The binder covers a patch on a thioredoxin domain-containing protein from Vibrionaceae. The patch includes a loop bearing a tryptophan and a cysteine, two prolines just beyond it, a short helical stretch with a methionine, and several neighbouring loops.

Target sequence: MNKWTSFALVNVTLCLSFSITAKECTTPDGFTLESATYQLTELKSPVSLVNLWAVWCPPCLKELPALDSIANNENFSVETVHIGDNLPAIEQRFSKLGIHHLPKTIEPDMGAIHALGFQGLPATLVVINGETKFRYSGYIKQSPEVIQDWLTCLREEL

The starting design is a 63-residue minibinder that meets this surface with its third and fourth helices: SLREYLRSKGLTEEQIDRVMELVDEARKSEDHSVKLFPIMETFGLTSNRDQNEFGNGVAELIA

This is the structural model for those sequences.
Amino acid sequence: MNKWTSFALVNVTLCLSFSITAKECTTPDGFTLESATYQLTELKSPVSLVNLWAVWCPPCLKELPALDSIANNENFSVETVHIGDNLPAIEQRFSKLGIHHLPKTIEPDMGAIHALGFQGLPATLVVINGETKFRYSGYIKQSPEVIQDWLTCLREEL
Amino acid sequence: SLREYLRSKGLTEEQIDRVMELVDEARKSEDHSVKLFPIMETFGLTSNRDQNEFGNGVAELIA
């Protein structure tokens, strides 16, 4: 009296390797990482491009139309901050250049440039939820479309 | 004007001429703003008001 019960134990260990391809927002050349609390101006969006400029800065003036072209959107804000108190000259430059979407925000203290670690203008910060994440010194070499796609990507990652 | 402002700050005509040369050289380069800060420091224009008036005077030359 011996009952043979053959149990074929099929150990199928199914390793479902989900290849999660994390899409990262590719940082454009010239933007460098930073980690600092942003305290210069009030911001209207979780993702903001903050551009420091002045009316006496020719590369700043050259950059404004490109910044204006991407400023009217729902994903990020473009916050142009004029260094120095000269609203009439700001208005004249905006009128001459056909600027329609950029703010006329003033930081009267020129020391703010060096306090933020810049040597001059133009100077750009990318601020995410009140924290400066990226910086760019000088005239932005990348096209406005590249910058727009990047900031939109950063907003979507929130 | 920028000359009148600089004169009001006590600069000599030789110093004013030097400032005007340095400003003219700076405005011709793509990094002009980097070059304007040393000018203001060298000639003692270090207050916010001084730097704003200097910047306004430079803007009139560029316009």

All structures and binding changes described here are computational predictions, not experimental observations. Each variant makes changes to the binder and is compared with the reference, the best design up to that point.

## Variant 1

What happens with N to D at position 48 and A to I at position 59?

Prediction: The variant comes out behind. In the reference, N48 hydrogen-bonds to target D109, and A59 rests against target V55 and W56. The variant cannot be placed reliably, so its contacts are unknown. Aspartate might repel D109, or isoleucine might crowd its site.

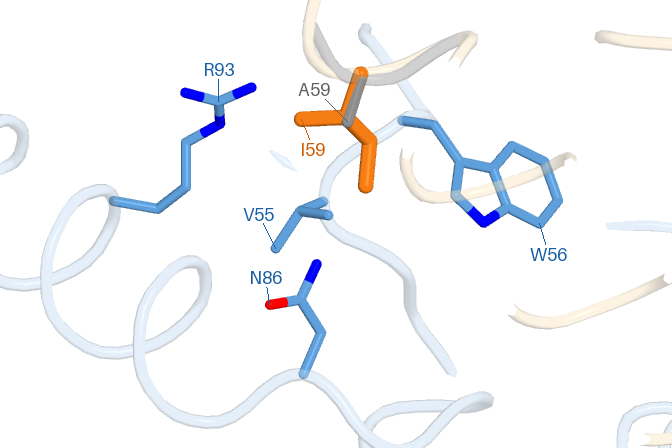
A to I at position 59, overlaid on the reference pose near target V55, W56 and R93, with the old side chain gray, the new one orange and target residues blue. In every panel, a dashed line is a polar contact in that particular model; the discussion ignores those that don't recur across predictions.

## Variant 2

How does the binder fare with L to R at position 36 and F to L at position 37?

Prediction: Predicted affinity is lower. L36 lies against target W56, and F37 against target M110, I113 and H114. With no dependable model of the new complex, both the added charge and the lost ring are possible causes.

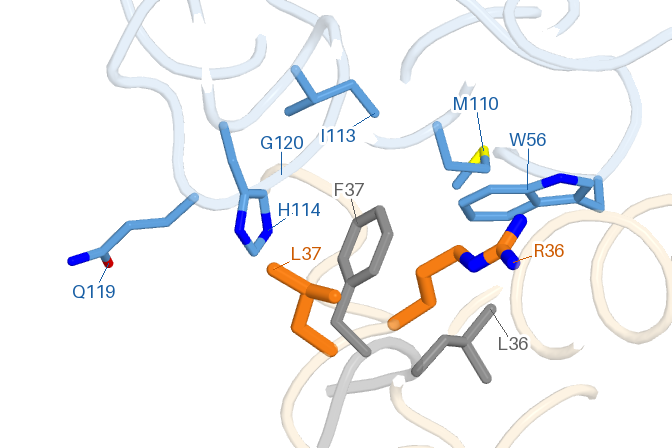
L to R at position 36 and F to L at position 37, with target W56, M110, I113 and H114.

## Variant 3

What about F to Y at position 37 alone?

Prediction: The change is predicted to be deleterious, and the binding pose becomes uncertain. Tyrosine adds only a hydroxyl, which suggests that the site formed by target M110, I113 and H114 lacks either room or a polar partner for it.

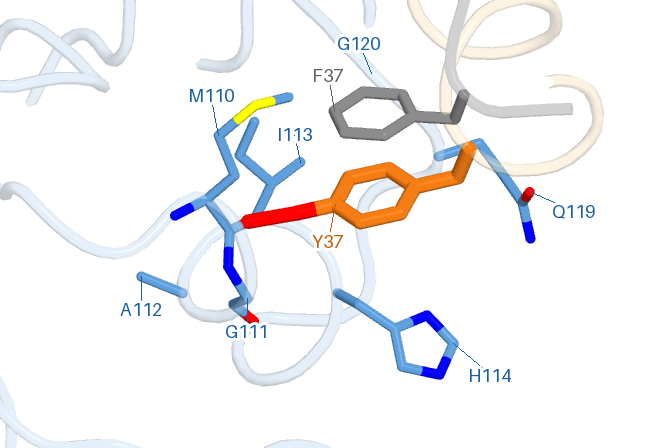
F to Y at position 37, beside target M110, I113 and H114.

## Variant 4

What follows from H to M at position 32 with V to W at position 58?

Prediction: The pair falls behind. H32 spans target W56, C57, P58 and P59, while binder V58 touches target W56. No trustworthy pose emerges. Losing a flat ring could hurt, as could forcing tryptophan into a valine's space.

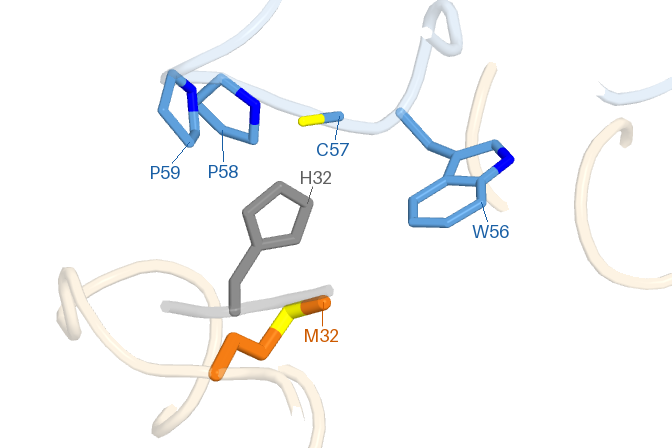
H to M at position 32, overlaid on the reference pose near target W56, C57, P58 and P59.

## Variant 5

What does G to L at position 55 do?

Prediction: Predicted affinity is much higher, and this variant becomes the reference. Glycine only grazes target W56, whereas leucine packs against both W56 and target M110, probably filling a hydrophobic gap. It may also steady the fourth helix.

Nearby contacts shift too. Binder N48 stops packing against target D109 and gains hydrogen bonds to the target backbone at P108 and M110, while binder N52 replaces Q51 against M110.

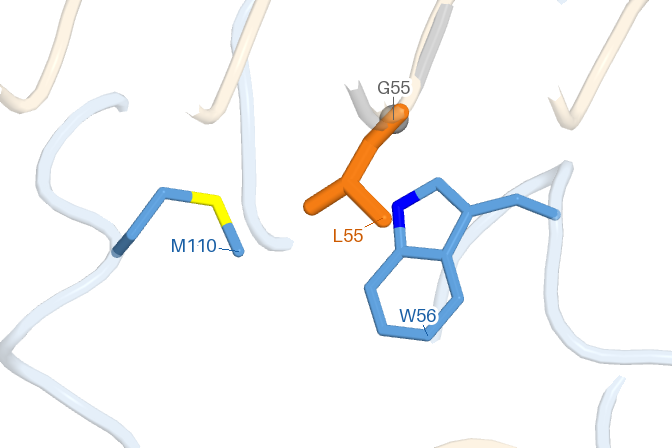
G to L at position 55, with target W56 and M110.

## Variant 6

How does L to N at position 55 compare?

Prediction: It comes out far behind. Asparagine still touches target W56 but loses target M110. The two side chains are similar in size, so the site appears to need nonpolar surface that reaches both partners.

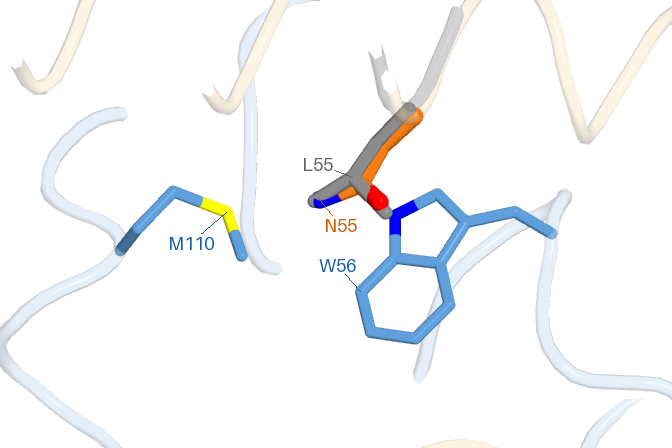
L to N at position 55, with target W56 and M110.

## Variant 7

What is the effect of V to I at position 34 with A to P at position 59?

Prediction: Together they are predicted to be strongly deleterious, and the docking is unresolved. In the reference, V34 touches target Q119, and A59 meets target V55 and W56 while its backbone hydrogen-bonds to target R93. Proline tends to disrupt helices, making it the likelier cause, though neither change is tested alone.

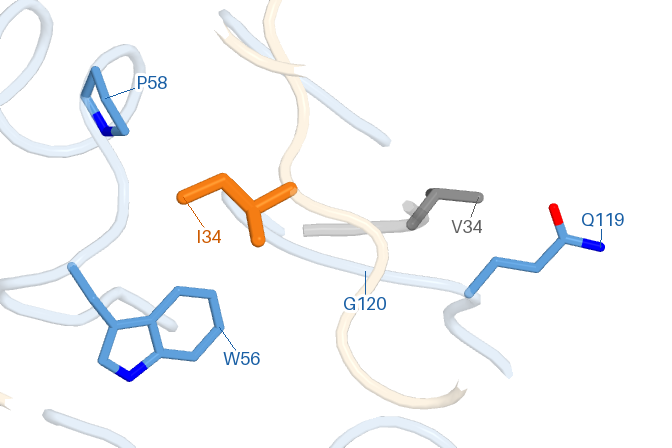
V to I at position 34, overlaid on the reference pose near target Q119 and G120.

## Variant 8

Where do H to F at position 32 and L to M at position 36 leave the design?

Prediction: It comes out ahead, and both changes enter the reference. F32 packs against target W56 and P58, giving up histidine's contact with target C57 and its hydrogen bond to the W56 backbone. M36 touches W56 as leucine did. A more hydrophobic ring may suit tryptophan and proline, but this pair alone cannot assign the credit.

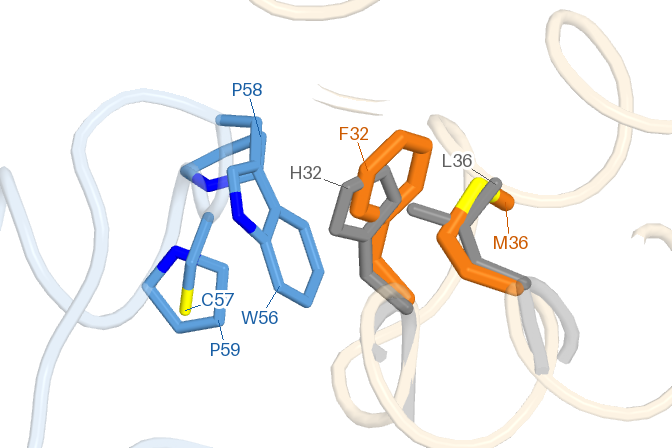
H to F at position 32 and L to M at position 36, with target W56, C57, P58 and P59.

## Variant 9

How does V to H at position 34 turn out?

Prediction: Predicted affinity is lower. Histidine keeps valine's packing against target Q119 and adds a hydrogen bond to it, so the contacts do not explain the loss. The bond may not repay the cost of removing water from polar groups.

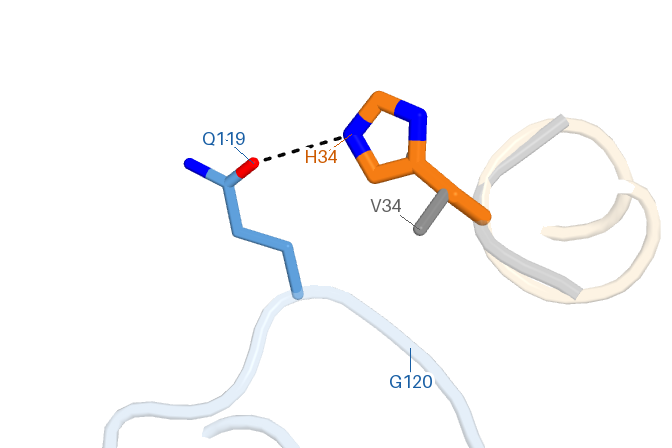
V to H at position 34, near target Q119 and G120.

## Variant 10

What comes of I to V at position 16 and P to E at position 38?

Prediction: The pair is predicted to be beneficial and is carried forward. Neither position contacts the target consistently, before or after. Binder N48 loses its bond to the target P108 backbone and A59 its contact with target V55, so contacts do not account for the gain. Removing a proline might stabilize the third helix, but the two changes are not separated.

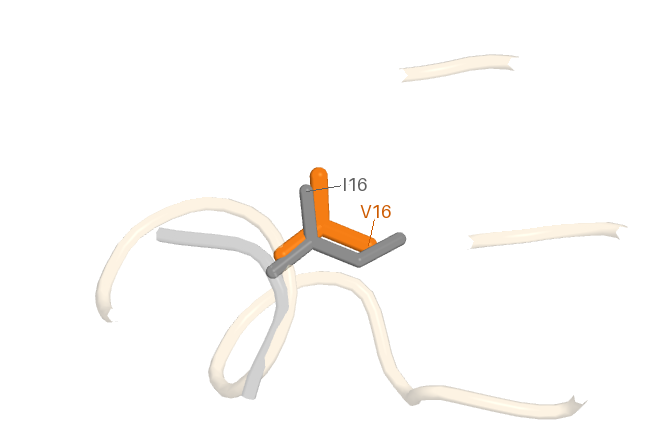
I to V at position 16, with no target residue close enough to draw.

## Variant 11

What results from V to I at position 23 and N to I at position 52?

Prediction: The combination is predicted to be neutral, and the reference stays. Position 23 makes no lasting target contact with either residue. I52 keeps asparagine's contact with target M110 and adds target G84. The N48 bond to target P108 and the A59 contact with target V55 return, without evident benefit.

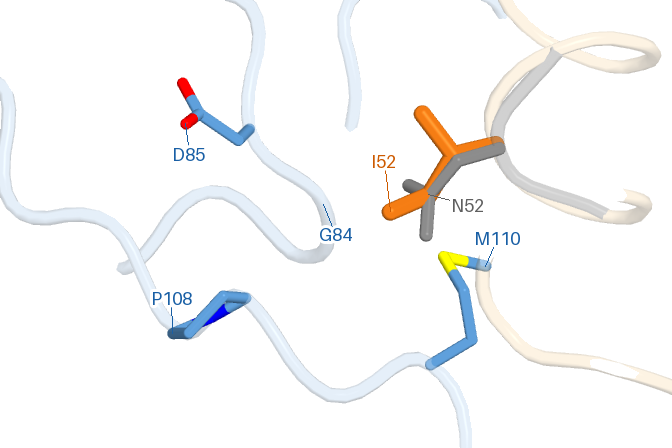
N to I at position 52, with target G84, D85, P108 and M110.

## Variant 12

What if F to H at position 32 restores the original residue?

Prediction: The reversal comes out behind. Histidine adds target C57 and P59 to the W56 and P58 contacts, and binder N48, N52 and N56 gain interactions too. This single change supports a role for phenylalanine in the earlier gain, and suggests that hydrophobic character matters more here than extra contacts.

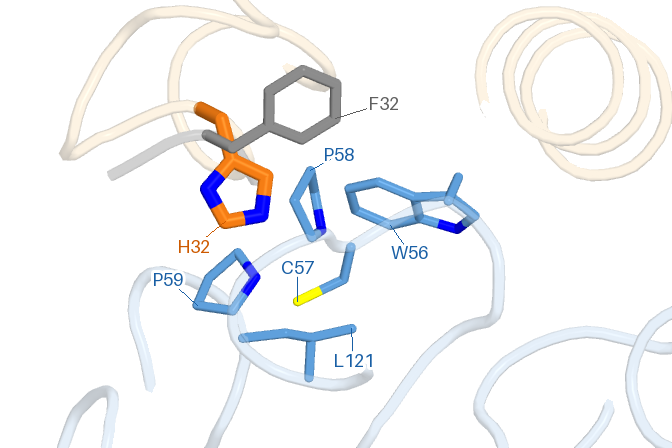
F to H at position 32, with target W56, C57, P58 and P59.

## Variant 13

How do E to N at position 30 and F to L at position 32 perform?

Prediction: Predicted affinity is lower. E30, in a binder loop, brushes target P59 and K141, while N30 has no persistent contact. L32 keeps target P58 but loses W56, and binder I62 loses P58. New hydrogen bonds from binder N48 and N52 to the target backbone do not compensate. The missing ring is a plausible cause, though losing a negative charge near K141 could contribute.

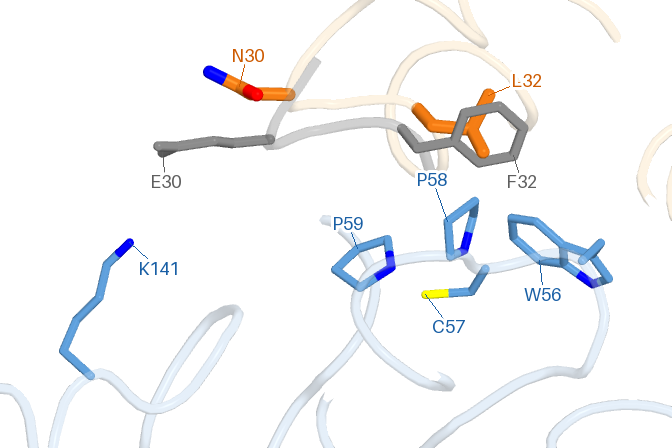
E to N at position 30 and F to L at position 32, with target W56, P58, P59 and K141.

## Variant 14

What does D to E at position 24 do?

Prediction: Predicted affinity is essentially unchanged, so the reference stays. Both residues are acidic, and neither engages the target steadily from this site in the second helix.

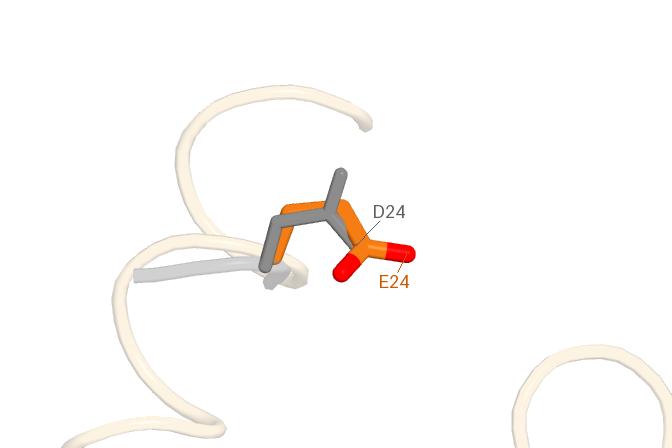
D to E at position 24, with no target residue close enough to draw.

## Variant 15

How does N to I at position 52 fare alone?

Prediction: It comes out level and is not kept. Isoleucine again adds target G84 to the M110 contact, so this position seems to accept polar and nonpolar side chains about equally.

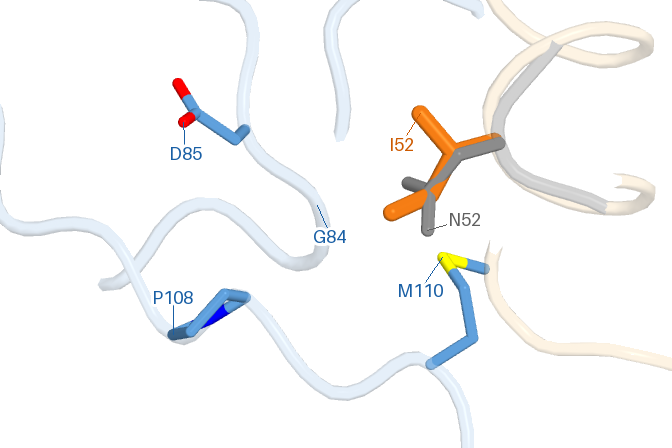
N to I at position 52, near target G84 and M110.

## Variant 16

What happens with V to H at position 34 and I to Y at position 62?

Prediction: The pair is predicted to be deleterious. H34 only skims target Q119, where valine packs. Y62 gives up isoleucine's contacts with target W56 and P58 and merely brushes target R93. That lost packing may hurt, but H34 already falls behind alone, so tyrosine's share is unclear.

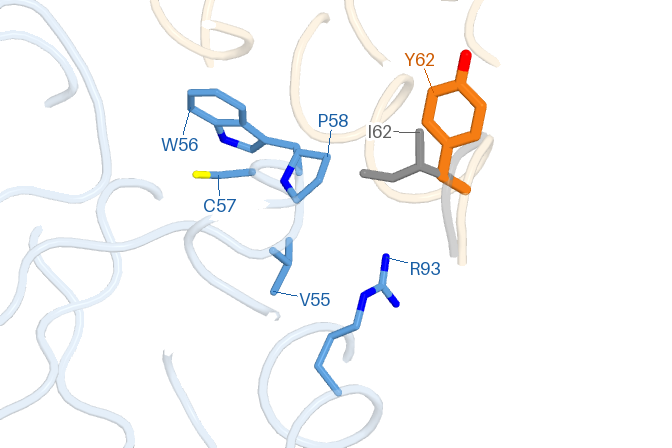
I to Y at position 62, with target W56, P58 and R93.

## What the predictions favor

The best design is variant 10, which comes out far ahead of the start in the prediction and has a confidently modelled interface. It carries V16, F32, M36, E38 and L55.

Final sequence: SLREYLRSKGLTEEQVDRVMELVDEARKSEDFSVKMFEIMETFGLTSNRDQNEFLNGVAELIA

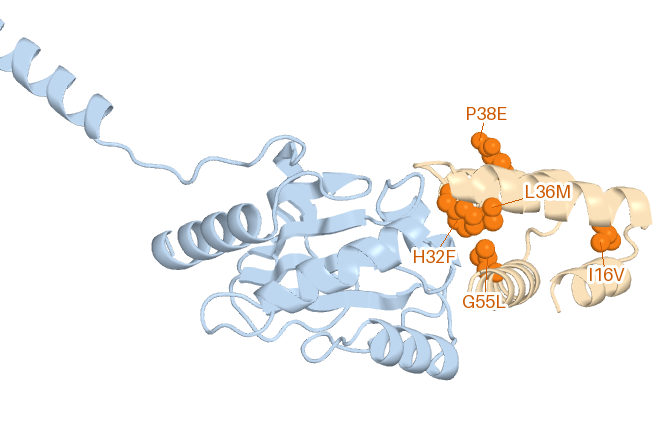
The final complex, with the target pale blue, the binder pale orange and side chains that differ from the start as orange spheres.

The predictions favor a largely hydrophobic face around target W56, supplied by binder F32, S33, M36, L55, V58, A59 and I62. The clearest preferences are leucine at position 55, bridging target W56 and M110, and phenylalanine at position 32, covering target W56 and P58. Phenylalanine also suits position 37, against target M110, I113 and H114, and small nonpolar valine suits position 34, beside target Q119.

Modelled hydrogen bonds link binder S33 and N48 to the target backbone at L121 and M110, binder N56 to target N86, and the binder A59 backbone to target R93. Their individual value is untested. Position 52 tolerates asparagine or isoleucine.

The predictions argue against glycine or asparagine at binder position 55, histidine at 32 or 34, and tyrosine at 37. Arginine at 36, aspartate at 48, bulky replacements at 58, 59 or 62, and proline at 59 also warrant caution, although each falls behind only as part of a pair.